The target was a eukaryotic thioredoxin domain-containing protein.

Target sequence: MAVVDITSKDQFDALVKTTPYVALQAHATWCGPCKAISPFFSKHATSLAVPGVYTFARFDTDEVPDLAFELGIRSIPAFFFFEDGDKAENLAGANPAALKKLADGFGEKAKEKAGPAAAAEEKTEEGTAFTTTENF

Starting minibinder sequence: DEGERAEAEELLEQMLDLMFEFLEEGDDELVEEFFQHYIYHFEKAARGDVDIDELRRVLRYYRRVLDRARQ

Modelled complex:
Amino acid sequence: MAVVDITSKDQFDALVKTTPYVALQAHATWCGPCKAISPFFSKHATSLAVPGVYTFARFDTDEVPDLAFELGIRSIPAFFFFEDGDKAENLAGANPAALKKLADGFGEKAKEKAGPAAAAEEKTEEGTAFTTTENF
Amino acid sequence: DEGERAEAEELLEQMLDLMFEFLEEGDDELVEEFFQHYIYHFEKAARGDVDIDELRRVLRYYRRVLDRARQ
């Protein structure tokens, strides 16, 4: 799954209202550490996202300043994990170990909510012909 | 130049992949050190200040460190 680009507060509000788990990265184009950790965040999205259940998103704080203000962002990169529309966890700074721990923890919750069929499909070995479309 | 930039981007991606492997080993201090090397080279590459030989050496070094840790 690709990371969803958030370009308005209304877009984000709608996302968290319809998606059980949302991981959100706050960044800006001038932020070197943001650029460095963004591929890390994207890799977690690829491995952990569950359609309709766990979505990874990012927004530019200069582009969506009302969302940045609502989240109380004092520094970037910053990461926020939402559960059922409410902010459940946050992480300030470019910390790969902390980011992985939080992303994995919500990934476990997402697998439980999605059910055994979705979890089994994610466990399918690489190169299996049945899963060439993979991101079901 | 464009060839060097493309190779630098590939090497930086390999460093990311290797850092994910370090995270699974649970050595947070080593991962943080490696990530600082990655940020340094990532920012240099963004400025066009690429040293491919240095990137290869750093990647080989951390690959060896990980291999020893897994033995």

All structures and effects on binding described here were computed, and none has been tested by experiment.

## Trial 1: F35V

F35V replaced an aromatic side chain in the binder's second helix with a small, branched one. The starting design, which served as the first template, could not be placed reliably on the target, so F35 had no assignable contacts. The variant ranked about the same. Its placement was also uncertain, and the template was kept.

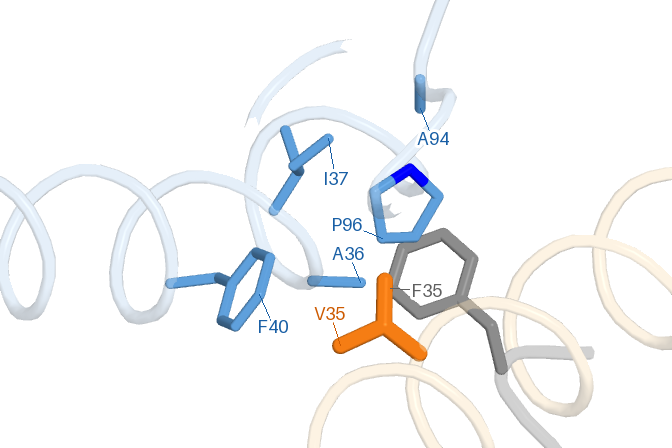
F35V near target A36, I37, F40, A94 and P96, with the old side chain in gray, the new one in orange and target residues in blue. Here and below, any dashes link polar atoms that lie close in one sampled model; some don't hold up in repeat predictions, and the text doesn't count them.

## Trial 2: F35L and E43G

F35L and E43G altered two second-helix residues, neither with established contacts. Predicted affinity was lower, and both mutations were dropped. The binding position remained unresolved. Glycine may have weakened the helix, but its effect could not be separated from that of the leucine.

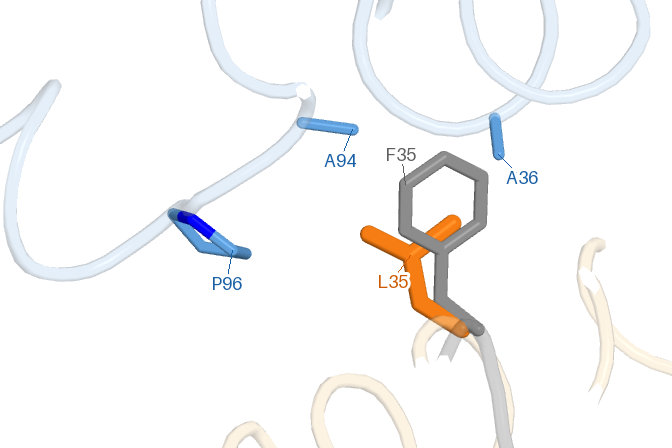
F35L near target A36, A94 and P96, with the old binder superposed on the new pose.

## Trial 3: E32N and F42Y

E32N removed a negative charge from the second helix, and F42Y added a hydroxyl to one of its rings. The original residues had no known partners. By the model, the variant was about as likely to bind as the template. It found no dependable orientation and was set aside.

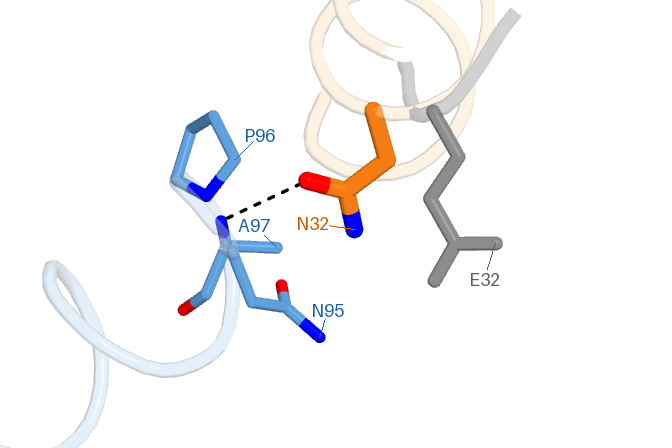
E32N near target N95, P96 and A97.

## Trial 4: L23D

L23D put a charge in place of a first-helix leucine whose contacts were undefined. The ranking was essentially unchanged, and the template stayed. With neither design docked convincingly, the result said little about what this position needed.

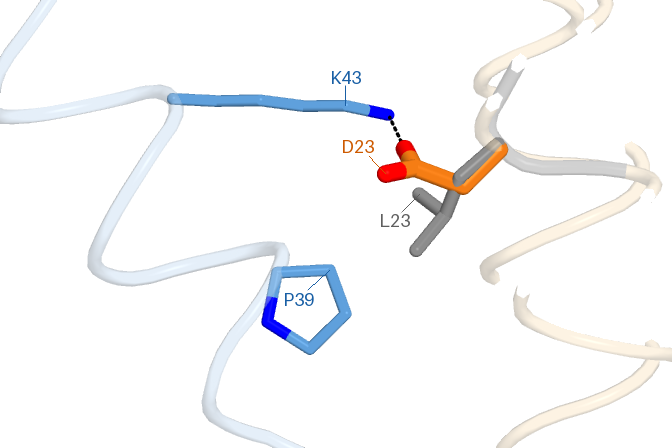
L23D near target P39 and K43, with the old binder superposed on the new pose.

## Trial 5: V31F and E32N

V31F added aromatic bulk to the second helix, while E32N neutralized its neighbor. Neither original residue could be mapped to the target. Predicted affinity stayed about level. The added ring did not bring a well-defined interface, and the pair was discarded.

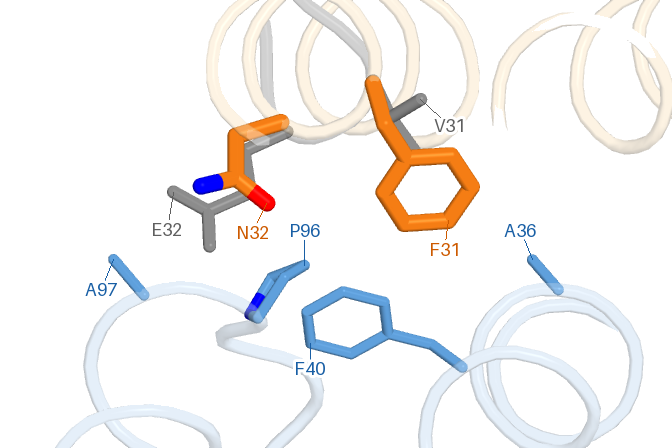
V31F and E32N near target A36, F40, P96 and A97.

## Trial 6: L16V and F35V

L16V and F35V shortened hydrophobic side chains in the first and second helices, again at positions without established partners. The variant ranked alongside the template. Its placement stayed uncertain, and neither mutation was retained.

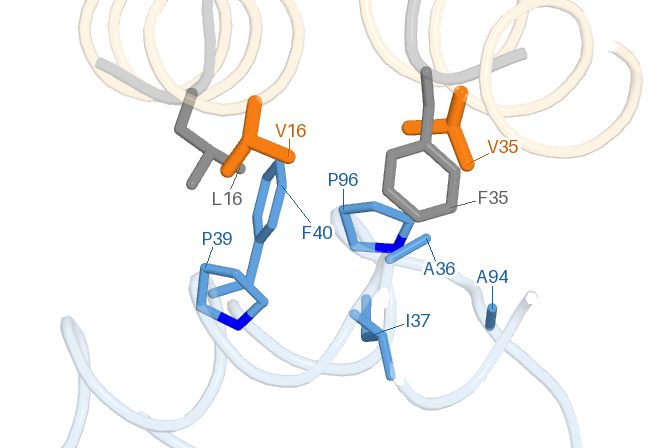
L16V and F35V near target A36, I37, P39, F40, A94 and P96.

## Trial 7: F35M and Y38Q

F35M and Y38Q exchanged two second-helix rings, both with unassigned contacts, for flexible side chains. The model rated this variant less likely to bind, and it was dropped. No reliable complex emerged. Loss of aromatic packing surface was a possible cause, although neither mutation was tested alone.

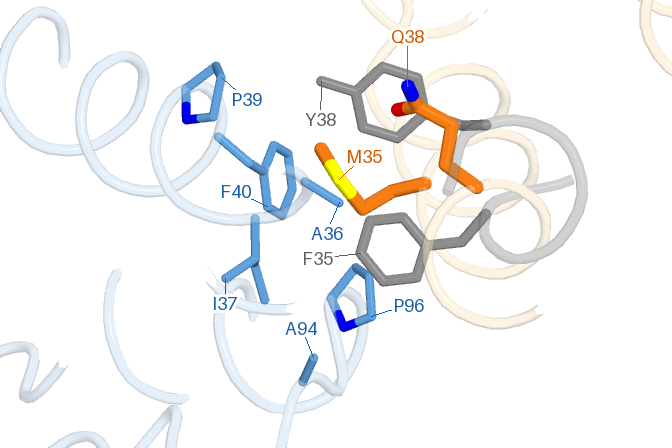
F35M and Y38Q near target A36, I37, P39, F40, A94 and P96.

## Trial 8: I39A

I39A trimmed a second-helix isoleucine with no defined contacts to a methyl group. The variant ranked higher and became the template. It could now be placed on the target, although A39 itself made no consistent contact. Alanine favors helices, and its small size may also have let neighboring side chains approach the target more closely.

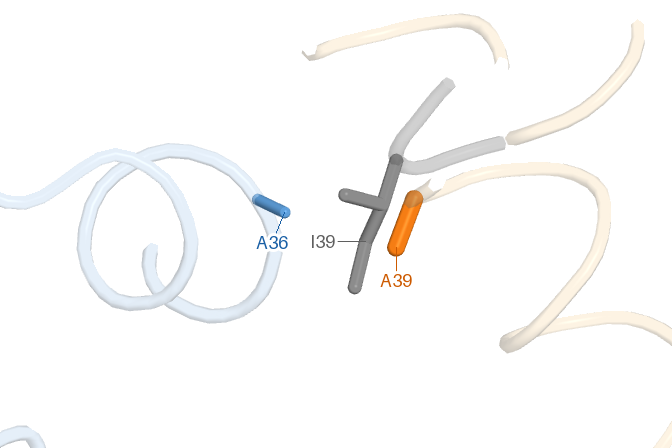
I39A near target A36.

## Trial 9: L23W

L23W enlarged a first-helix residue that, in the new template, rested against target F40, P96, A97 and K100. Predicted affinity fell, and leucine was retained. The variant no longer docked reliably, suggesting that the rigid indole was too large for this mostly nonpolar patch.

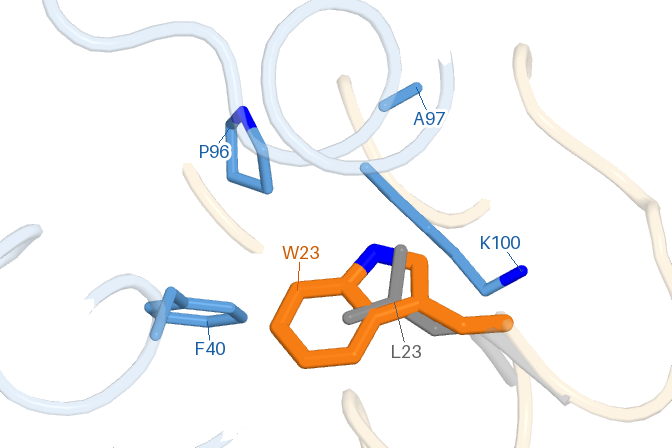
L23W near target F40, P96, A97 and K100, with the variant superposed on the earlier design's pose.

## Trial 10: R5E and D27E

R5E reversed a charge in the first helix, and D27E lengthened an acidic side chain in the following loop. Neither original residue engaged the target consistently. By the model, the variant was more likely to bind, and it became the template. Both glutamates also lacked steady contacts, so the interface did not explain the gain. An effect on overall charge or helix stability was possible.

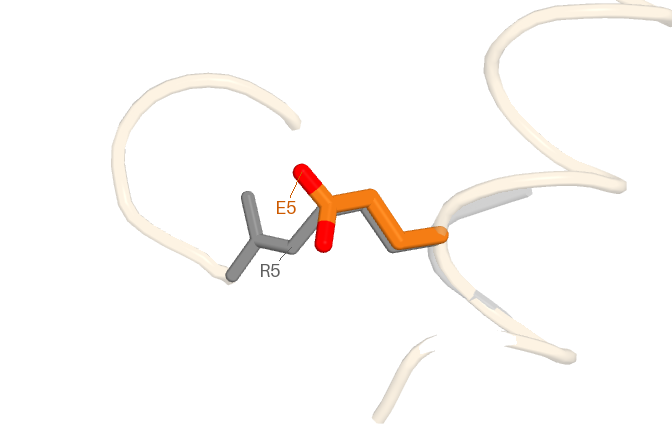
R5E, with the old binder superposed on the new pose and no target residue close enough to be drawn.

## Trial 11: A39G and E43R

A39G removed a second-helix methyl group that now grazed target A36. E43R reversed the charge of a residue lying against target G32. The variant ranked lower and was not kept. G39 and R43 preserved those contacts, leaving the decline without a direct explanation. Glycine may have loosened the helix, or arginine may have been less suited to the region around the positively charged target K35.

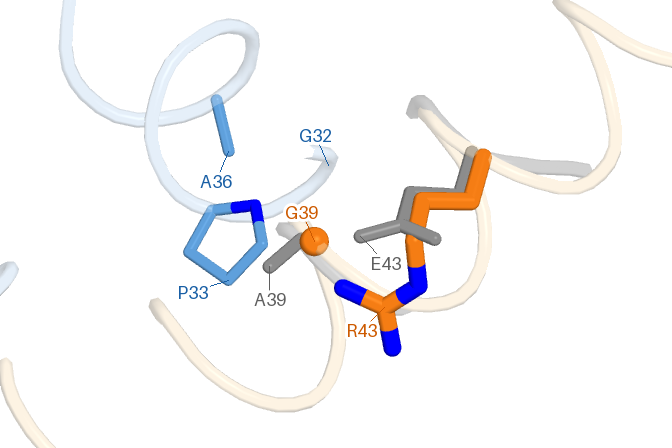
A39G and E43R near target G32, P33 and A36.

## Trial 12: F42L and A46D

F42L reduced a second-helix side chain that lay against target K35 and A36. A46D added a charge one turn further along, where alanine had no lasting contact. Predicted affinity was much higher, and both mutations entered the template.

L42 kept the same partners, and D46 formed a salt bridge with target K35. Elsewhere, binder E32 gained a hydrogen bond to target N95, while binder D17 lost a salt bridge with target K43. Leucine may have fitted more easily, and a polar residue at 46 may have suited the nearby lysine. The trial could not apportion the gain between them.

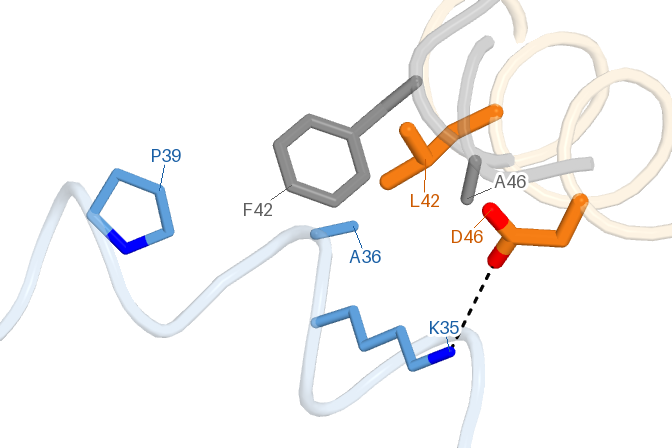
F42L and A46D near target K35, A36 and P39.

## Trial 13: E13Q

E13Q neutralized a first-helix glutamate that had no regular partner on the target. The variant ranked higher and became the template. Q13 made no steady contact either, and the hydrogen bond between binder E32 and target N95 disappeared. The contacts did not account for the improvement, though reduced repulsion among the helix's many acidic residues may have contributed.

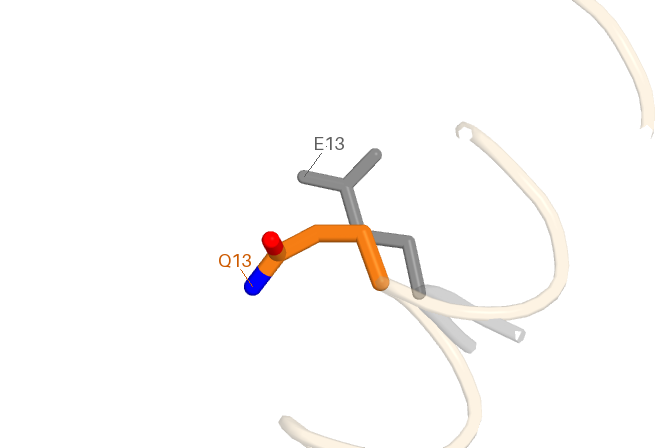
E13Q, with no target residue close enough to be drawn.

## Trial 14: F35R

F35R introduced a positive charge where the binder's phenylalanine nestled among target A36, I37, F40, A94 and P96. The model found the variant far less likely to bind, and the template was kept. A defined binding position was lost. Arginine probably sacrificed the ring's packing and could not be buried favorably in this hydrophobic site. The earlier substitutions at 35 had been made without a defined interface, which may explain why valine had seemed harmless.

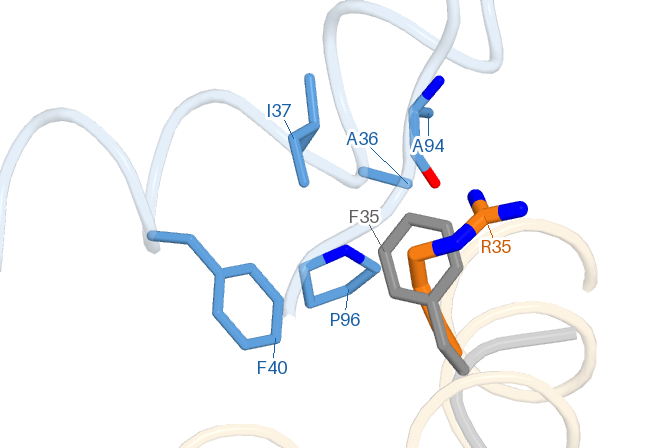
F35R near target A36, I37, F40, A94 and P96.

## Trial 15: E32A

E32A shortened a second-helix glutamate that no longer contacted the target consistently. Predicted affinity was about the same, and the mutation was not adopted. A32 likewise had no stable partner, suggesting that this side chain contributed little to the interface.

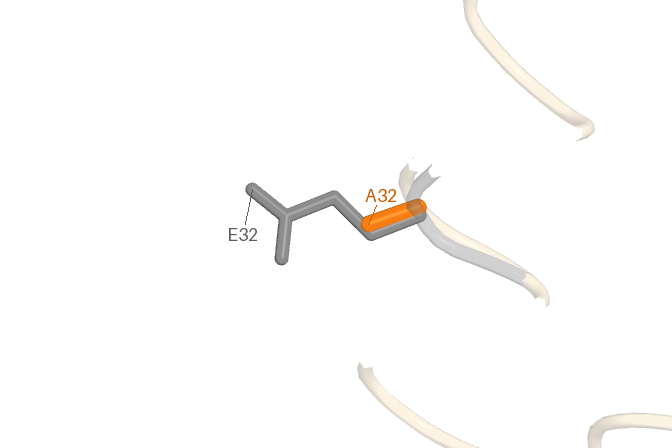
E32A, with no target residue close enough to be drawn.

## Trial 16: D46N

D46N replaced the binder aspartate paired with target K35 by a neutral amide of similar size. The variant ranked about level with the template, which was retained. N46 only brushed K35, so the salt bridge appeared dispensable. The large gain in trial 12 therefore probably owed more to L42, or to a polar residue at 46, than to the charge pair itself.

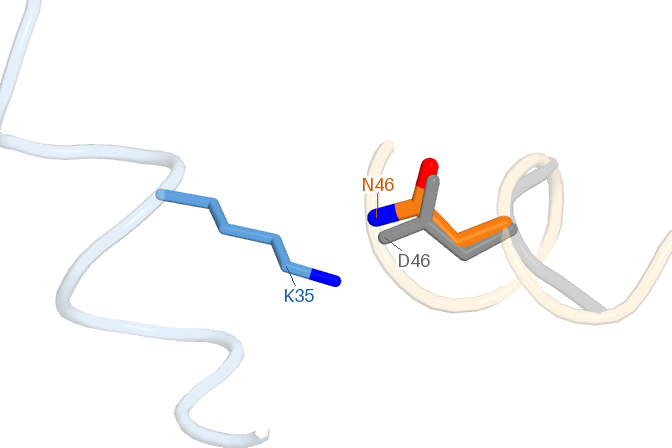
D46N near target K35.

## The resulting design

The best design was the template from trial 13, carrying R5E, E13Q, D27E, I39A, F42L and A46D. It ranked far higher than the starting design and had a confidently predicted interface.

Final sequence: DEGEEAEAEELLQQMLDLMFEFLEEGEDELVEEFFQHYAYHLEKADRGDVDIDELRRVLRYYRRVLDRARQ

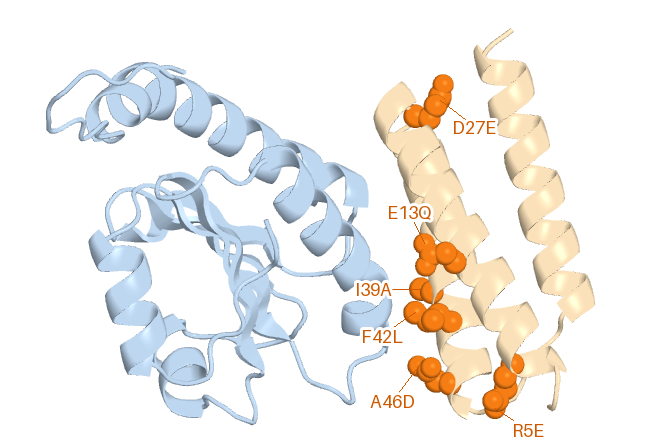
The final complex, with the target in pale blue, the binder in pale orange and side chains that differ from the start as orange spheres.

The predictions favored a mainly hydrophobic face built from two binder helices. On the first, L16, M19, F20 and L23 surrounded target F40, with L16 also reaching target P39, F20 reaching K43, and L23 reaching P96, A97 and K100. On the second, F35 filled the site formed by target A36, I37, F40, A94 and P96, while Y38 and L42 covered target A36. At the edges, binder D28 rested against target A97, and D46 paired with target K35.

The modeled preferences were for a large nonpolar side chain at binder position 35, a medium-sized one at 23 and alanine at 39. Leucine at 42 was favored together with a short polar residue at 46, which did not need a charge. The predictions argued against arginine at 35, tryptophan at 23 and, less certainly because they came with other mutations, glycines in the second helix. They favored preserving the close nonpolar fit over securing any one salt bridge or hydrogen bond.